The target is an archaeal 8-oxo-dGTP diphosphatase.

Target sequence: MSHPISVVLAAIVQEGNLIIIKRREGSLAGFYGLPGGKIEHHEHLQEAIIREVKEETNIDAKFEELISVISEVVISGEERKHFLLHLCRLKPLTRSLGGEELASWVPLSDIGSLPIIPSDLRMITDIIQAKRRGYYDCVMRKNEEGVVLEKFLLVHPFNKA

Starting binder sequence: MDLEEIKKEVKEGLKKAKEAKDFYEALFLLEEAYNLADDEEAKEYVLKEAKKYGKPHINPEGQLGQVVSLKGYKKFLKEAQ

Backbone model:
Amino acid sequence: MSHPISVVLAAIVQEGNLIIIKRREGSLAGFYGLPGGKIEHHEHLQEAIIREVKEETNIDAKFEELISVISEVVISGEERKHFLLHLCRLKPLTRSLGGEELASWVPLSDIGSLPIIPSDLRMITDIIQAKRRGYYDCVMRKNEEGVVLEKFLLVHPFNKA
Amino acid sequence: MDLEEIKKEVKEGLKKAKEAKDFYEALFLLEEAYNLADDEEAKEYVLKEAKKYGKPHINPEGQLGQVVSLKGYKKFLKEAQ
């Protein structure tokens, strides 16, 4: 029996360009996604996302806002993993990319031309671009050929409708 | 939409997606075309086209879901050249 895993993800946009990373390892190697990672025992949310962004992209960033929470269930065969994703907007204080991951500034207009993890794609289009902030339910199913987004539902908006 | 309307929509949509090199545009139009198809023959046509980019996934509600794979992405890019 596993517990949900708390994760932070970064939305960093400057002049219409979004920071995105290409995964190098794991079952999703070759896919693109938002920078982020697990919250560590000693960290509050702001500390975690600032650390992950610096480690993965070399960007010094200022935390601005928690813009959405996504409860993501990932099904792979008989296995289920549950992630509680915290999508955070940050302001970049530097521009030069580097760090542990293959990070890029990608024009938001070009996002559809990359093989982006489907839940990350919806976070980019629905939340970052369309500003539909809130609490989401999300279900992904992985198999050996790829990944399918089965559910991405705005359950509760953060802002007055 | 009937089979002939679906064929036209899919062919035109895939052409536009390839010209823009927009992989997700291609996947979204196939999903929409499947949902708009009136009969099983039109649905089968859409599924045949979707199989070119990966194994189709039909959810419990009978809707075509987007299967995202690196193999399908690479095939789309070859066709878009």

Every structure and binding outcome described here was computed, and none was measured in an experiment.

The first variant made the change L77→M in the binder's fourth helix, where the leucine had no consistent contact with the target. Predicted affinity was higher, and this became the reference. The methionine just grazed target S113, while binder V67 lost its contact with target V148. A longer, more flexible side chain may reach the surface more easily, though so faint a touch explains little.

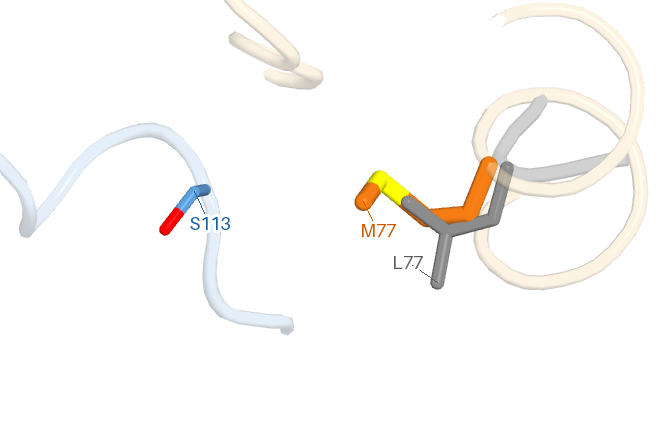
L77→M beside target S113, with the old side chain in gray, the new one in orange and the target's residues in blue. Throughout, dashed lines are the polar contacts of just the one model drawn; the discussion ignores those that don't recur across predictions.

Next, F23→Y in the second helix was paired with V68→A in the second strand. F23 made a backbone-to-backbone hydrogen bond with target G112; V68 made one with target V147 and rested against P118. Computed binding went down sharply, and the binder could not be placed reliably. Alanine would offer P118 less surface and is less suited to a strand, but either change could have been responsible.

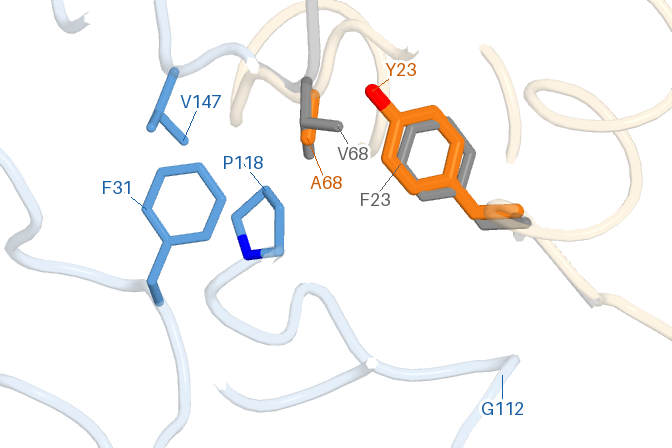
V68→A and F23→Y, shown with target F31, G112, P118 and V147.

F23→Y was then combined with M77→L, altering the residue bonded to target G112 and undoing the methionine that brushed S113. Predicted affinity was lower, again without a trustworthy binding arrangement. Returning to leucine probably cost something, although this pair could not separate the two effects.

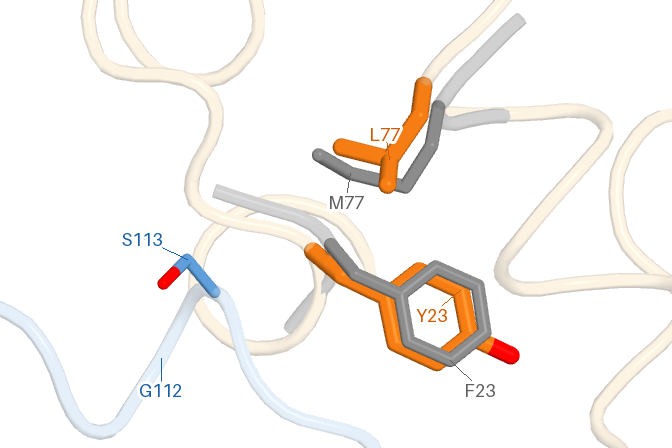
F23→Y and M77→L near target G112 and S113.

The following variant carried F23→Y alone, adding a hydroxyl to the residue whose backbone met target G112. Computed binding fell, and the binder's position was uncertain. Tyrosine can make the same backbone bond, so the contacts do not explain the loss. Perhaps the ring sits where a polar tip is unwelcome.

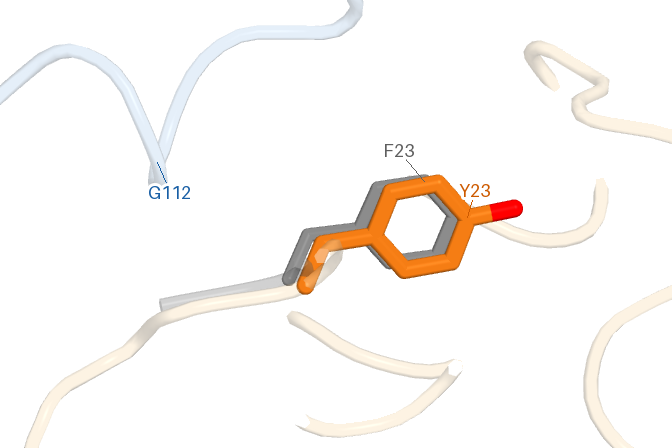
F23→Y next to target G112.

Two binder tyrosines changed together in Y24→F and Y73→L. Y24, in the second helix, lay against target G112, I116 and L121, shared a backbone hydrogen bond with G112, and also bonded to the backbone of I116. Y73, in the fourth helix, hydrogen-bonded to the backbone of target S113 and leaned on L114 and P115. The pair had lower predicted affinity and gave no dependable model of the complex. Both replacements removed a hydroxyl, so lost hydrogen bonding at either site was a plausible cause.

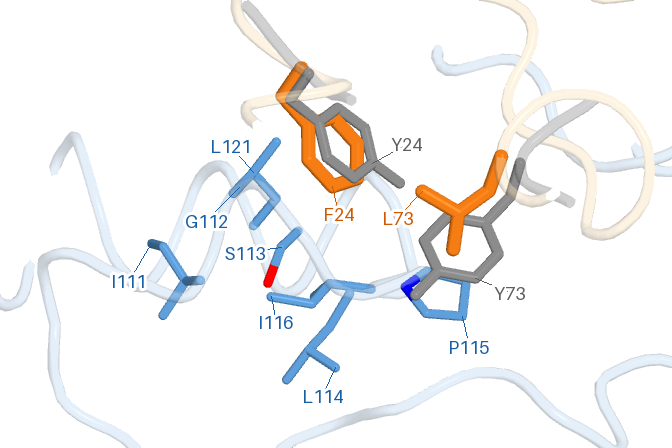
Y24→F and Y73→L along target residues I111 to I116 and L121.

Y24→F was next tried by itself, at the tyrosine touching target G112, I116 and L121. Computed binding was essentially unchanged, and the reference stayed. Phenylalanine kept the backbone bond to G112 and the packing against G112 and L121, but lost its hold on I116. The hydroxyl therefore seemed dispensable, which cast suspicion on Y73→L in the previous pair.

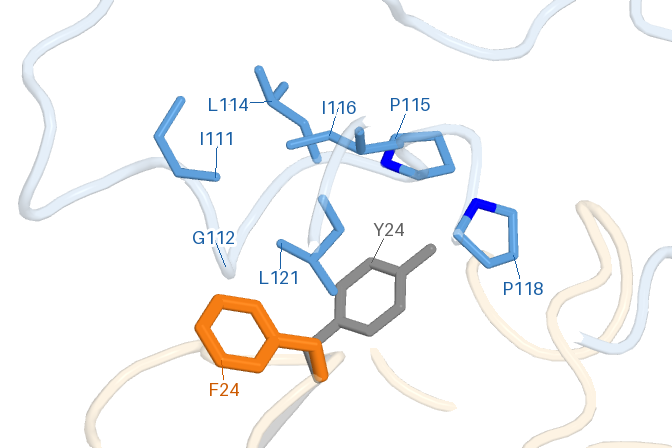
Y24→F among target residues including G112, I116 and L121.

With F23→L, an aliphatic side chain replaced the ring on the residue bonded to target G112. Predicted affinity dropped, and no clear placement emerged. Since tyrosine had also fared worse, phenylalanine's particular shape and nonpolar character may help hold this stretch of backbone in position.

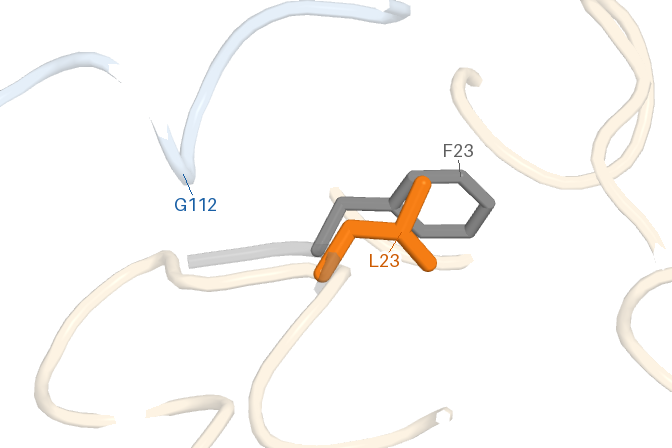
F23→L beside target G112.

V68→F put a large ring at the strand position that touched target P118 and paired with the backbone of V147. Down went computed binding, leaving the geometry of the complex in doubt. The ring may have been too bulky to let the two backbones approach closely.

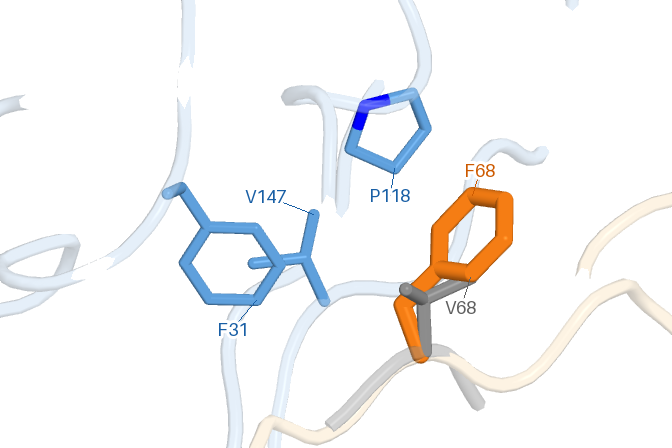
V68→F with target F31, P118 and V147.

One position earlier, V67→I lengthened a side chain that in the reference sat against target E145 and G146. The variant's predicted affinity was lower. Isoleucine kept no lasting contact with the target, suggesting that even one extra carbon upset the fit against this turn.

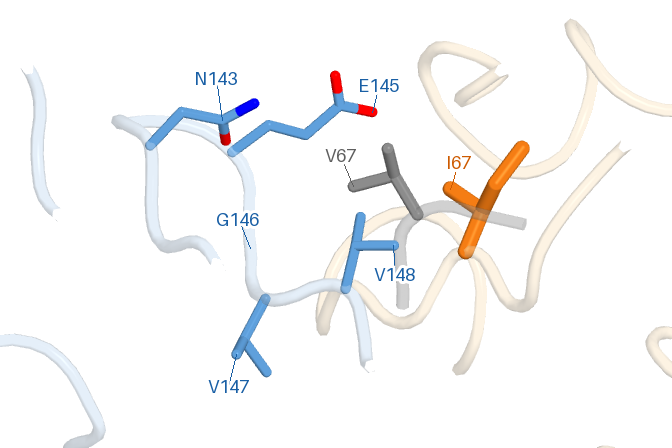
V67→I near target N143, E145, G146, V147 and V148.

The same small enlargement came next door as V68→I, at the valine contacting target P118 and V147. Computed binding declined, and the model could not settle on how the binder sat. Isoleucine shares valine's branching and liking for strands, so limited room was the likelier problem.

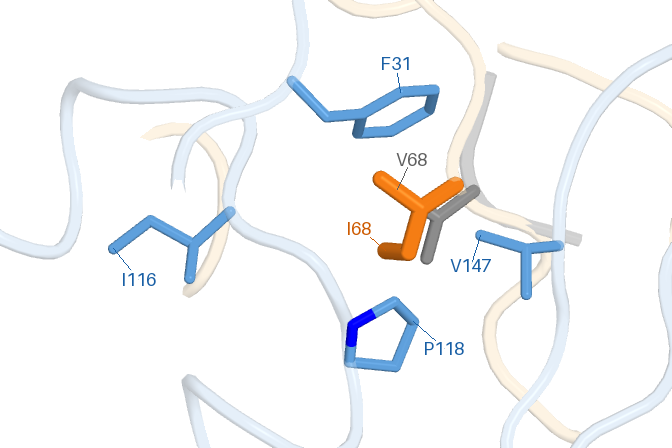
V68→I with target F31, I116, P118 and V147.

Another variant joined Y24→F with Y73→H. As before, Y24 contacted target G112, I116 and L121, while Y73 bonded to the backbone of S113 and lay against L114 and P115. Predicted affinity was much higher, and both changes entered the reference. F24 retained the backbone bond to G112 and packed against G112, I116 and L121. H73 kept the hydrogen bond to S113 and the contact with P115, but no longer touched L114.

Because Y24→F alone had made little difference, the gain probably involved histidine, either by itself or in concert with F24. Its compact ring can donate a hydrogen bond, which leucine's side chain cannot, and may reach the S113 backbone more comfortably than tyrosine.

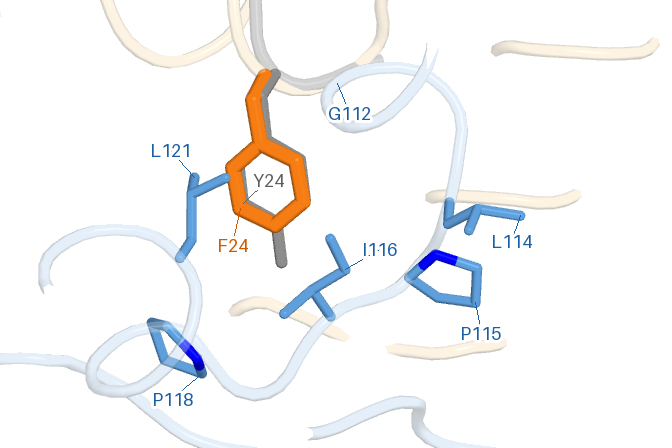
Y24→F among target residues including G112, I116 and L121.

L70→F enlarged a residue at the start of the fourth helix that nestled against target G30, F31 and P115. Computed binding went down steeply. Phenylalanine touched those same residues, so the contacts alone do not account for the drop. A rigid ring may fit this hydrophobic patch less well than leucine does.

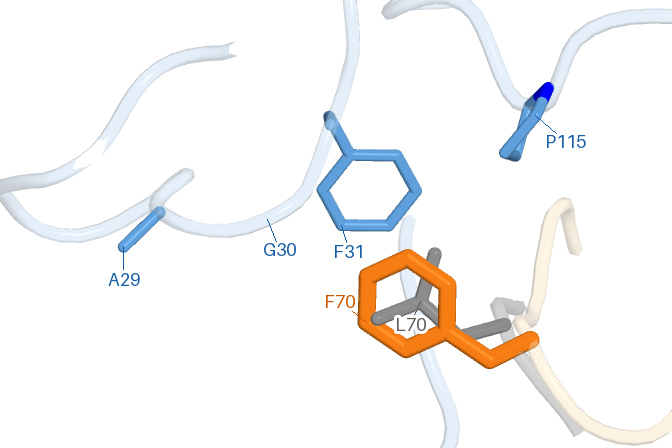
L70→F against target A29, G30, F31 and P115.

In the third helix, L47→I altered a residue with no regular target contact. Predicted affinity stayed about level, and the change was not kept. Isoleucine also remained clear of the target, as might be expected for a conservative swap away from the interface.

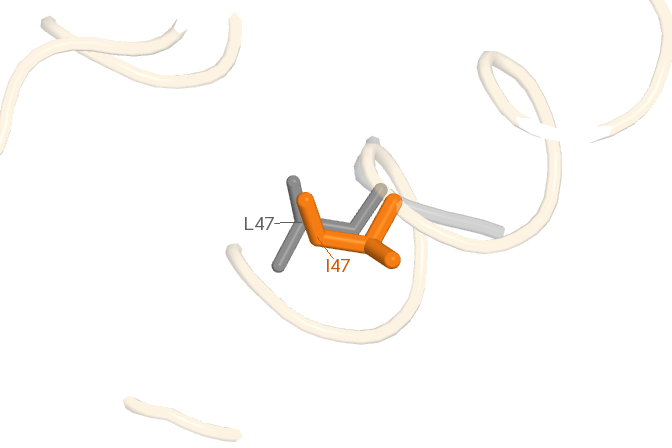
L47→I, with no target residue near enough to be drawn.

K21→N removed a positive charge from a binder loop residue that only skimmed target S113. There was no real shift in computed binding, so lysine stayed. Asparagine made the same glancing contact, suggesting that this edge position depended little on charge or length.

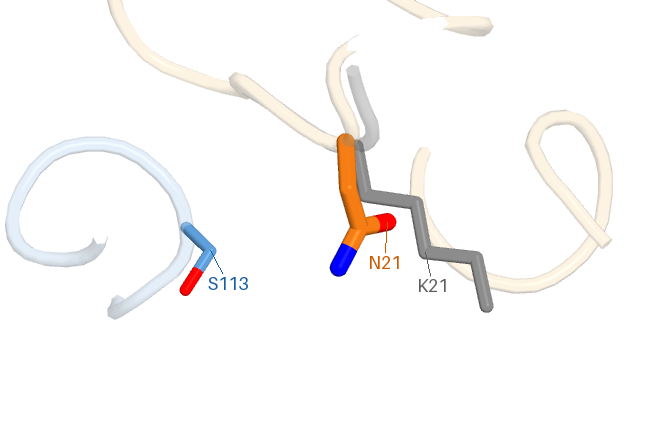
K21→N near target S113.

Q66→I replaced a polar residue in the second strand that lightly touched target V147 and V148. Computed binding went up, making this the reference. Isoleucine's own contact with those valines remained faint, but binder N59 now met target E150, and binder V67 lost touch with E145. The benefit may have been indirect: isoleucine favors strand conformations and could have steadied the segment that pairs with the target.

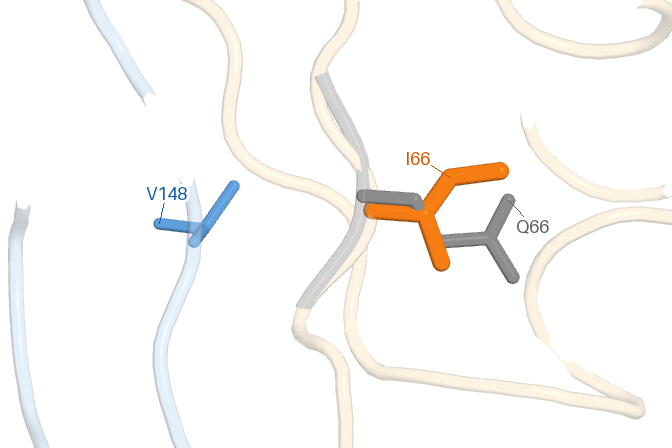
Q66→I beside target V148.

V68→F was tried on this reference too, where the valine still touched target P118 and bonded to the backbone of V147. Predicted affinity was far lower, with no convincing placement for the binder. As before, crowding beside the paired backbones was a reasonable explanation.

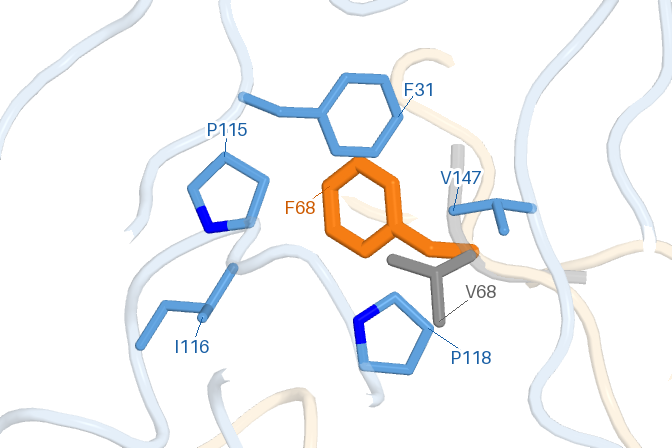
V68→F laid onto the earlier design's pose, with target F31, P115, I116, P118 and V147.

The best design overall was the Q66→I variant, which also carried Y24→F, Y73→H and L77→M. Its predicted affinity was much higher than the starting binder's, and its interface was modelled with confidence.

Final binder sequence: MDLEEIKKEVKEGLKKAKEAKDFFEALFLLEEAYNLADDEEAKEYVLKEAKKYGKPHINPEGQLGIVVSLKGHKKFMKEAQ

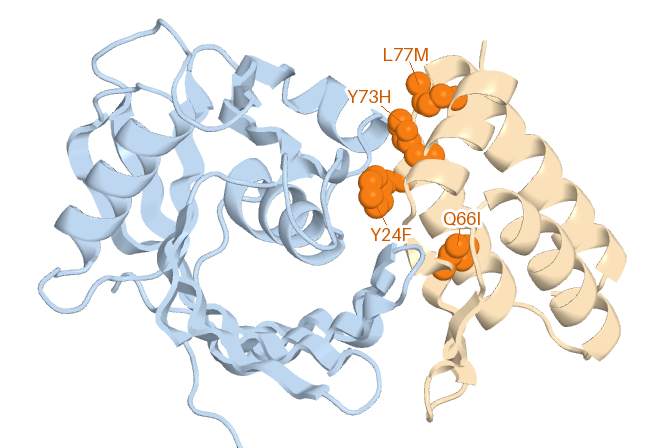
The whole final complex, with the target in pale blue, the binder in pale orange and the side chains that differ from the start as orange spheres.

The predictions favored a binder that combined backbone hydrogen bonds with closely fitted nonpolar side chains. At target G112, the bonds came from the backbones of binder F23 and F24, with D22 alongside. Position 23 preferred phenylalanine to tyrosine or leucine. Position 24 accepted either aromatic residue tried, and its ring covered target I116 and L121, the latter also contacted by binder F28.

Along target G146 to V148, the models favored valines at binder positions 67 and 68, with V68 bonded to the V147 backbone and resting on P118. Isoleucine was preferred to glutamine at 66, possibly for supporting the strand. Nearby, binder H57 lay against target V148 and hydrogen-bonded to E150, while N59 touched E150 and S69 touched E145, though none of those binder positions was varied.

The fourth helix did best with leucine at 70 against target G30, F31 and P115, a hydrogen-bonding ring at 73 facing the S113 backbone, and methionine at 77. Histidine was the favored choice at 73, tested alongside F24. The predictions argued against extra bulk at 67, 68 or 70, against replacing F23, and probably against a side chain at 73 that cannot hydrogen-bond.